Target sequence: MQNSNTSQQKISHIVKSGDTLWDIARKYKISTKQLAKWNGMAPGDMLHPGKTLVVWQESGVTSGVTKKLTYTVRNGDSLSLIASKFNVKVSDIGKWNSLNTKRYLQPGQKLKLYVDVTRLNASS

Starting binder sequence: SLSPLARILIEEMGDPNAEKAYRRARRLMREEGMSEKYVADIMIAEFDLEDDEVELMIAVIKAEQ

Co-folded model of the target and the binder:
Amino acid sequence: MQNSNTSQQKISHIVKSGDTLWDIARKYKISTKQLAKWNGMAPGDMLHPGKTLVVWQESGVTSGVTKKLTYTVRNGDSLSLIASKFNVKVSDIGKWNSLNTKRYLQPGQKLKLYVDVTRLNASS
Amino acid sequence: SLSPLARILIEEMGDPNAEKAYRRARRLMREEGMSEKYVADIMIAEFDLEDDEVELMIAVIKAEQ
């Protein structure tokens, strides 16, 4: 069965003033709804400073050759062109940026890309 | 009125609630000055959006400034 691509680590997060479930989920790169569920909460529930939350964080093993890039969309770009430029899948760009893979982009839009730097320029 | 980028966002989500969520998020961020993290929490709680959808929505609103 699959169980080696990623591993989960149990972390205890102590809520601080100003925390939100979303902010904590972003810090640990997890789903906000899942964070709420693990802690018997709903997404709109109040977080009180000092409360301890259980976090199950996925630990990816791709960080050694994968770099996060922020790409600013240019005139004439599409997800397909950007995917080709960085040798990534259109579907991955959509997932990283919460985009549907069939959508068009606007100039100036910033996209998160997780690029395997050993594969750049594969199509030159 | 919706910018071209906002229309792409709403079409991508494919849900009538997407436009309503977008307009509320934009108002909260621009008119009420609410921090992104609180806006995001509201979007998930009130519109049942996924984290990826919220991240995209906020990115669109920021890009339109």

The target is a LysM domain-containing protein from Gammaproteobacteria, possibly just one domain of it. The 65-residue minibinder starts with its third and fourth helices, and the loop joining them, against a patch around target Trp22. Nearby lie the target's Thr20, Thr32 and Pro43, its acidic Asp23, and its basic Arg26 and Lys33.

All structures here are computed, and each change in binding is a model's estimate rather than a measurement. Every candidate is built on and compared with the template, meaning the best design so far.

## Candidate 1

The edits are Y38Q, A40I, L49E and L56H. Binder Tyr38 rests on target Thr20, Ala40 meets target Trp22, Leu49 grazes target Lys33, and Leu56 has no steady partner. Would one anticipate this variant to bind less well than the template?

Prediction: Yes, much weaker binding is anticipated. No reliable bound arrangement emerges. Isoleucine may crowd the tryptophan, or replacing hydrophobic side chains may loosen the binder, but no single edit can be blamed.

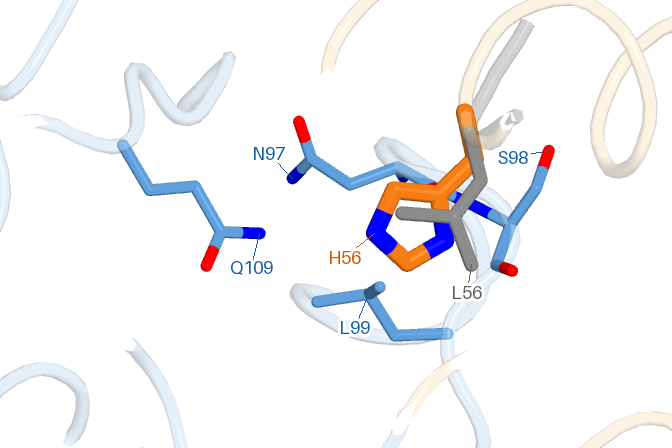
Binder edit L56H with target Asn97, Ser98, Leu99 and Gln109, showing the old side chain in gray, the new in orange and target residues in blue. Dashes in these pictures mark polar contacts in a single prediction; the text counts only contacts that most of the models share.

## Candidate 2

Binder Asp51, in helix 4, forms a salt bridge with target Arg26 and hydrogen bonds with target Ser31 and Thr32, including the latter's backbone. What does D51Y do to the strength of the complex?

Prediction: It weakens it greatly, and the model cannot place the binder with confidence. A bulky, neutral ring probably cannot stand in for a compact carboxylate that accepts several hydrogen bonds at once.

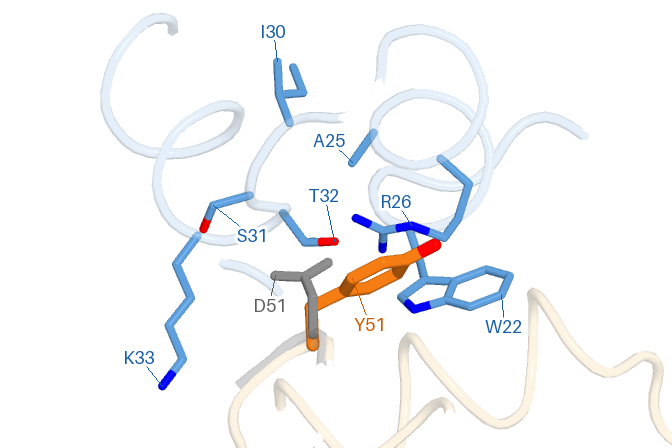
D51Y with target Arg26, Ser31 and Thr32.

## Candidate 3

Binder Glu50 forms a salt bridge with target Lys33, while Asp52 has no lasting contact. Is the variant with E50T and D52Y predicted to bind more strongly?

Prediction: No, it appears to bind more weakly, with an uncertain pose. Threonine cannot supply the charge that pairs with the lysine, a plausible cause, though the tyrosine may contribute.

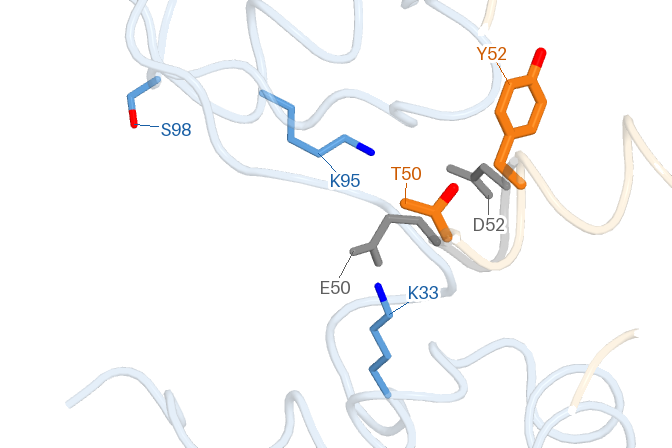
E50T and D52Y with target Lys33, Lys95 and Ser98.

## Candidate 4

Asp48, in the binder's connecting loop, holds target Lys33 through a salt bridge and a backbone hydrogen bond. Does D48E make the binder stick better?

Prediction: No, it makes modelled binding worse, and no dependable pose is found. The charge is unchanged, so the extra methylene may misplace the carboxylate or disturb the loop's shape.

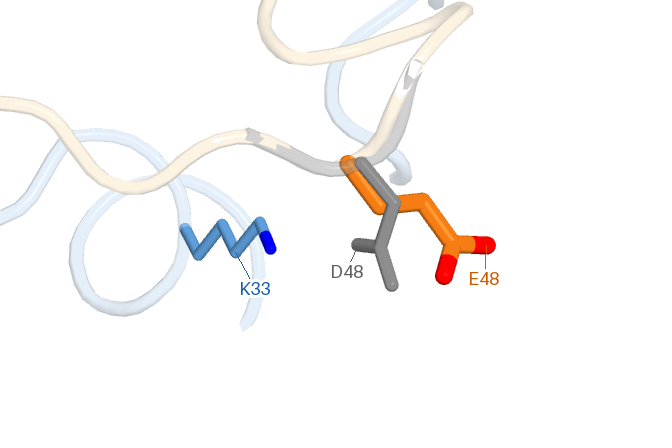
D48E with target Lys33.

## Candidate 5

Binder Asp41, in helix 3, touches target Thr20 and hydrogen bonds to the backbone of target Trp22. Would one anticipate the D41M variant to bind less well than the template?

Prediction: No, one would anticipate better binding. Met41 gives up the hydrogen bond but nestles against target Thr20, Leu21, Trp22, Thr32 and Pro43. A flexible, nonpolar chain likely fills this hollow better and avoids the cost of burying a charge. D41M enters the template.

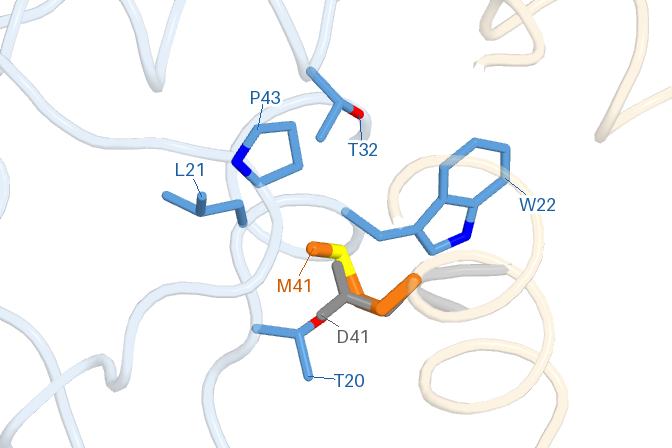
D41M with target Thr20, Leu21, Trp22, Thr32 and Pro43.

## Candidate 6

The edits are D15R, E46N, E55L and L56Q. Binder Asp15 and Glu46 have no regular partners. Glu55 lies on target Trp22 and pairs with target Arg26, while Leu56 now touches target Leu69 and Val117. What do these edits do to the strength of the complex?

Prediction: They strengthen it. Leu55 keeps the Trp22 contact without the salt bridge, Gln56 keeps only Val117, Asn46 stays unengaged, and Arg15 sits near the like charge of target Lys33. Leucine may suit the tryptophan ring better, but the contacts do not clearly explain the gain. All four edits carry forward.

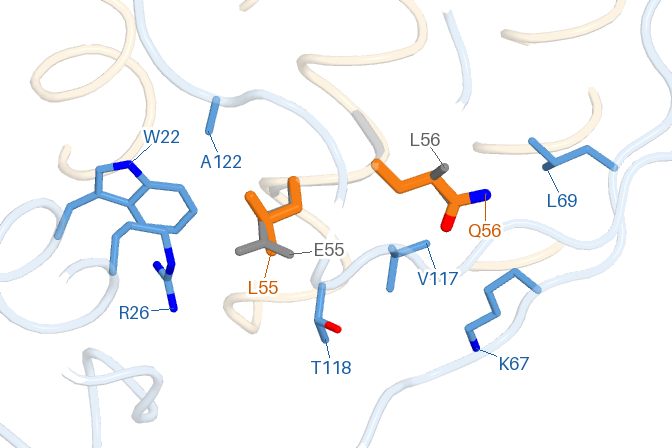
E55L and L56Q with target Trp22, Arg26, Leu69 and Val117.

## Candidate 7

In the current template, binder Met41 lies against target Thr20, Leu21 and Trp22, and Glu64 has no steady contact. Is the variant with M41A and E64Q predicted to bind more strongly?

Prediction: No, it appears to bind far more weakly. The binder shifts, and neither new residue engages the target. Alanine is probably too short to fill the space methionine leaves, although E64Q is not tested separately.

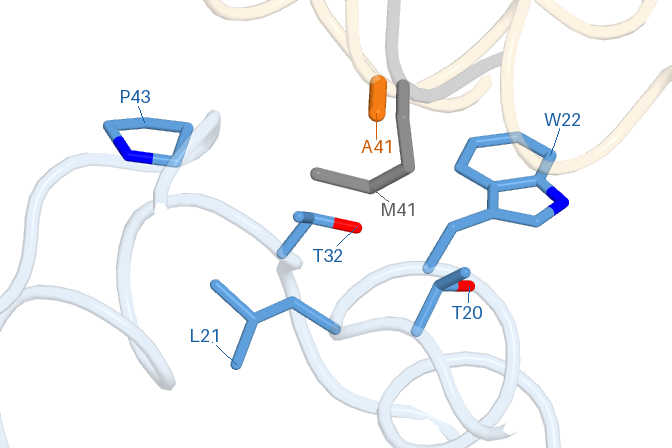
M41A with target Thr20, Leu21 and Trp22.

## Candidate 8

Binder Glu36 makes no consistent contact. Asp51 touches target Trp22 and Ser31, pairs with Arg26 and hydrogen bonds to Thr32. Do E36S and D51E make the binder stick better?

Prediction: No, they make computed binding much worse, leaving no trustworthy pose. Taken with D51Y, this suggests that position 51 needs aspartate's short reach as well as its charge, though E36S may share the blame.

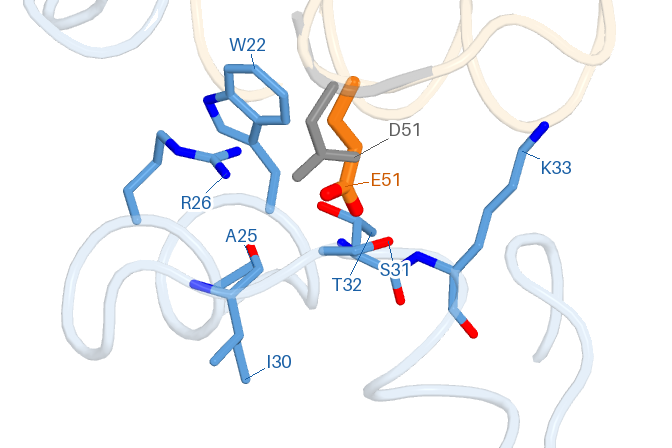
D51E with target Trp22, Arg26, Ser31 and Thr32.

## Candidate 9

The edits are K37R, A40Y, M41A and E64N. Binder Lys37 touches target Thr20, hydrogen bonds to the Gly18 backbone and forms a salt bridge with Asp23. Binder Ala40 and Met41 both meet target Trp22, and Glu64 has no steady partner. Would one anticipate this variant to bind less well than the template?

Prediction: Yes, far weaker binding is anticipated, with no settled placement. Tyrosine may crowd Trp22 while alanine again leaves a gap, but their effects cannot be separated from those of the other edits.

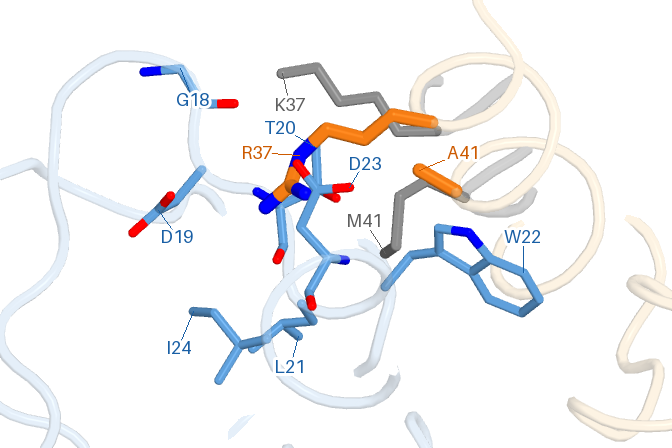
K37R and M41A with target Gly18, Thr20, Trp22 and Asp23.

## Candidate 10

Binder Lys37 links target Gly18 and Asp23, and Leu55 leans on target Trp22. What do K37E and L55V do to the strength of the complex?

Prediction: They weaken it, and the binder moves. Val55 still touches Trp22. Glu37 lies against Trp22 and Asp23, losing the Gly18 hydrogen bond and putting two acids close together. That repulsion is a likely cause, though the shorter valine may also matter.

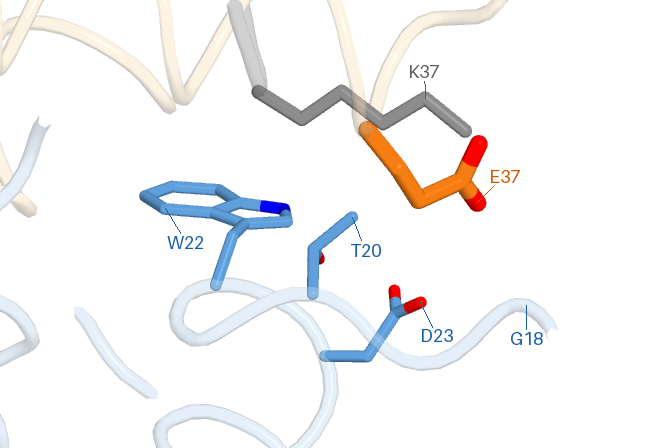
K37E with target Gly18, Thr20, Trp22 and Asp23.

## Candidate 11

The edits are S35G, Y38M, L49Q and Q65Y. Binder Tyr38 rests on target Thr20, and Leu49 makes a backbone hydrogen bond with target Lys33. Ser35 and Gln65 have no lasting contacts. Is this variant predicted to bind more strongly?

Prediction: No, it appears to bind much more weakly, and its position is unresolved. As in candidate 1, Tyr38 and Leu49 are replaced together, so one or both may help support the binding face.

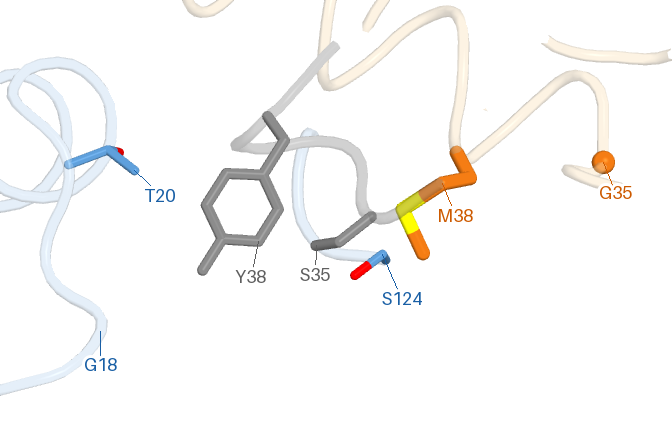
Y38M and S35G with target Gly18, Thr20 and Ser124.

## Candidate 12

Binder Asp51 ties together target Arg26 and Thr32, and Val54, a helical turn away, touches target Trp22. Do D51Y and V54G make the binder stick better?

Prediction: No, they make modelled binding far worse, without a credible pose. D51Y alone is very damaging in candidate 2, so this says little about glycine, which would be expected to remove packing and loosen the helix.

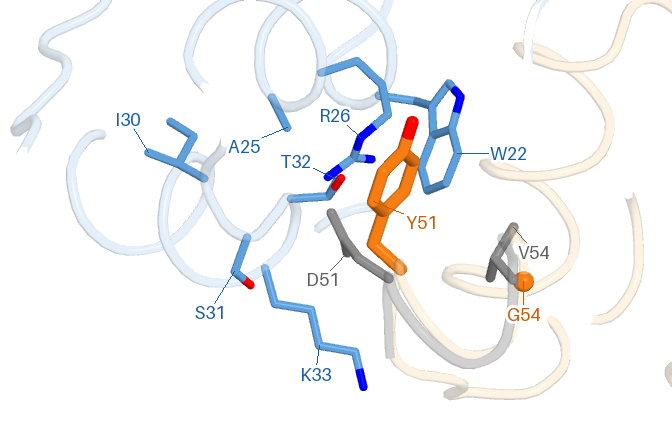
D51Y and V54G with target Trp22, Arg26 and Thr32.

## Candidate 13

Binder Met41 covers target Thr20, Leu21 and Trp22, and Gln56 touches target Val117. Would one anticipate the variant with M41E and Q56L to bind less well than the template?

Prediction: Yes, weaker binding is anticipated. Glu41 retains Thr20 and Trp22 and hydrogen bonds to the Trp22 backbone, but loses Leu21. Leu56 meets target Leu69 instead of Val117. Returning a charge to position 41 is the likelier cost, given candidate 5.

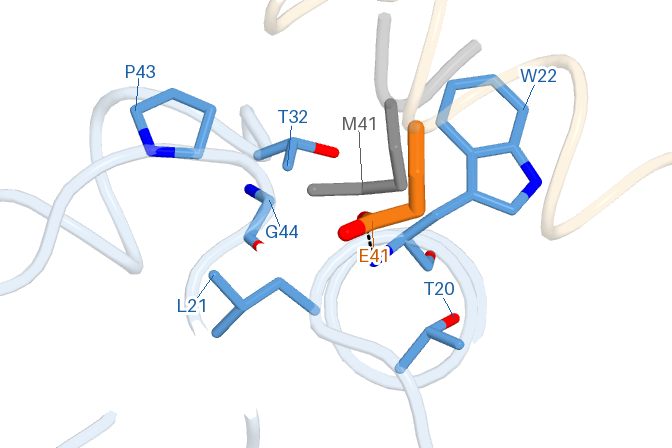
M41E with target Thr20, Leu21, Trp22 and Pro43.

## Candidate 14

The edits M41D and Q56K again replace the binder's methionine beside target Trp22 and its glutamine beside target Val117. What do they do to the strength of the complex?

Prediction: They weaken it, and the pose changes. Asp41 keeps only a hydrogen bond to the Trp22 backbone, and Lys56 finds no stable partner. That bond seems a poor exchange for methionine's packing, though the lysine may add to the loss.

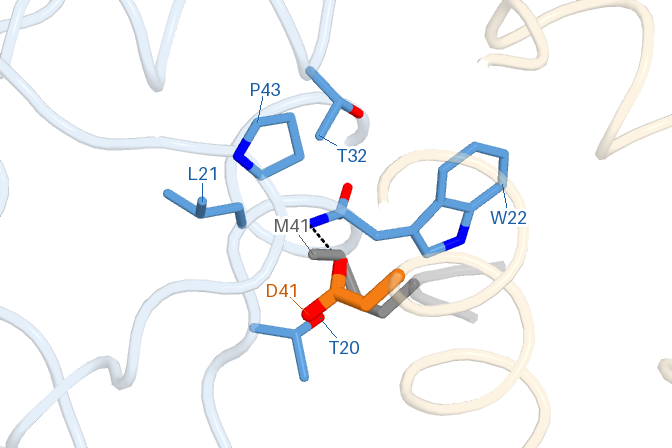
M41D with target Thr20, Leu21 and Trp22.

## Candidate 15

Binder Asp52 only brushes target Val65, Lys67 and Val117. Is the D52N variant predicted to bind more strongly?

Prediction: No, it appears comparable. The binder repositions and Asn52 makes no steady contact, suggesting that this charge contributes little in the present template. The edit is not kept.

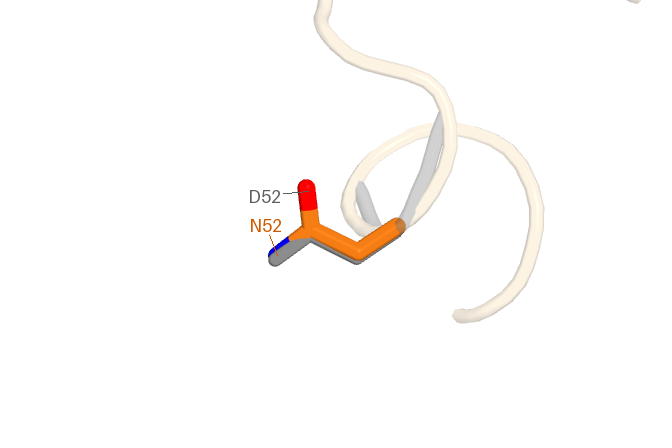
D52N, with no target residue near enough to be drawn.

## Candidate 16

Binder Lys37 reaches target Gly18, Thr20 and Asp23, while Val54 sits against target Trp22. Do K37H and V54P make the binder stick better?

Prediction: No, they make computed binding much worse, and no convincing complex forms. Histidine is shorter and mostly uncharged, and proline tends to disrupt a helix from within. Either could account for the drop.

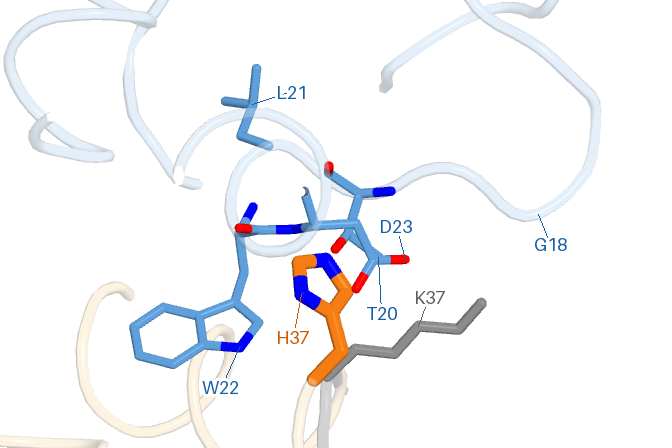
K37H with target Gly18, Thr20 and Asp23.

## Candidate 17

Binder Ile8, in helix 1, makes only glancing contact with target Thr70, and Gln56 touches target Val117. Would one anticipate the variant with I8N and Q56L to bind less well than the template?

Prediction: No, one would anticipate much better binding. Asn8 hydrogen bonds to the Thr70 backbone, and Leu56 settles among target Lys67, Leu69, Val115 and Val117. Binder Asp52, Ala59 and Val60 also gain contacts with target Val65, Phe86 and Leu69, respectively. The amide may fix the binder along a strand edge while leucine covers the nonpolar surface beside it. Neither edit is tested alone, and both are kept.

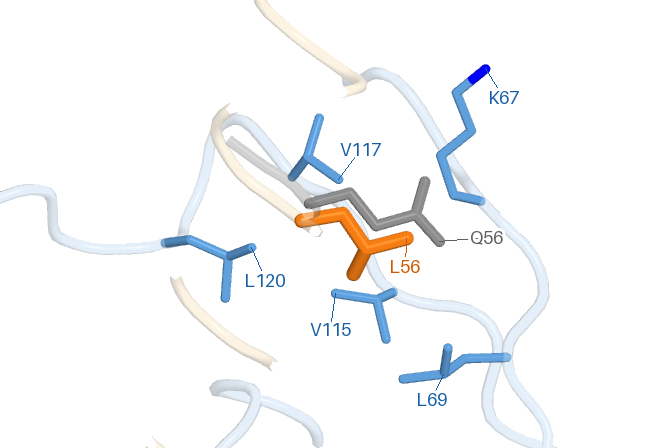
Q56L with target Lys67, Leu69, Val115, Val117 and Leu120.

## What the predictions favor

Candidate 17 is the best design overall, with a confidently modelled interface and much stronger predicted binding than the start. It carries I8N, D15R, D41M, E46N and E55L, with position 56 back to leucine.

Final binder sequence: SLSPLARNLIEEMGRPNAEKAYRRARRLMREEGMSEKYVAMIMIANFDLEDDEVLLMIAVIKAEQ

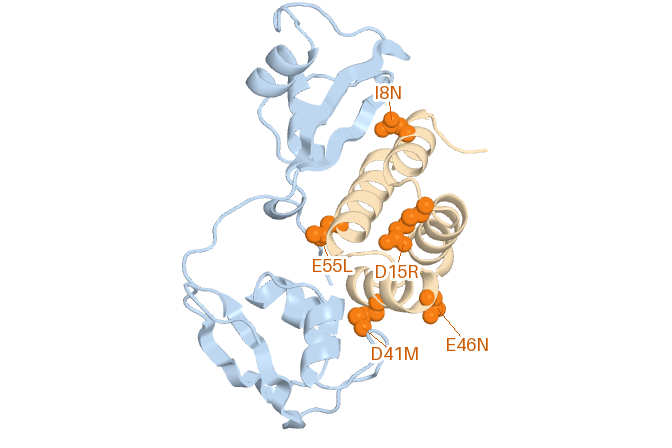
The final complex, with the target pale blue, the binder pale orange and side chains that differ from the start as orange spheres.

Around target Trp22, the predictions favor a nonpolar cover from binder Ala40, Met41, Ile44, Val54 and Leu55. The clearest case is position 41, where long, flexible methionine is preferred to an acid or alanine.

At the rim, they favor opposite charges of the right length: binder Lys37 for target Asp23, Asp48 and Glu50 for target Lys33, and Asp51 for target Arg26 and the hydrogen bonds to Thr32. A second patch appears to want leucine at binder position 56, against target Leu69, Val115 and Val117, together with asparagine at position 8 for the target Thr70 backbone.

The predictions argue against lengthening binder Asp48 or enlarging Asp51. On weaker evidence from combined edits, they also discourage an acid at 37, bulk at 40, glycine or proline at 54, and replacing Tyr38 and Leu49 together.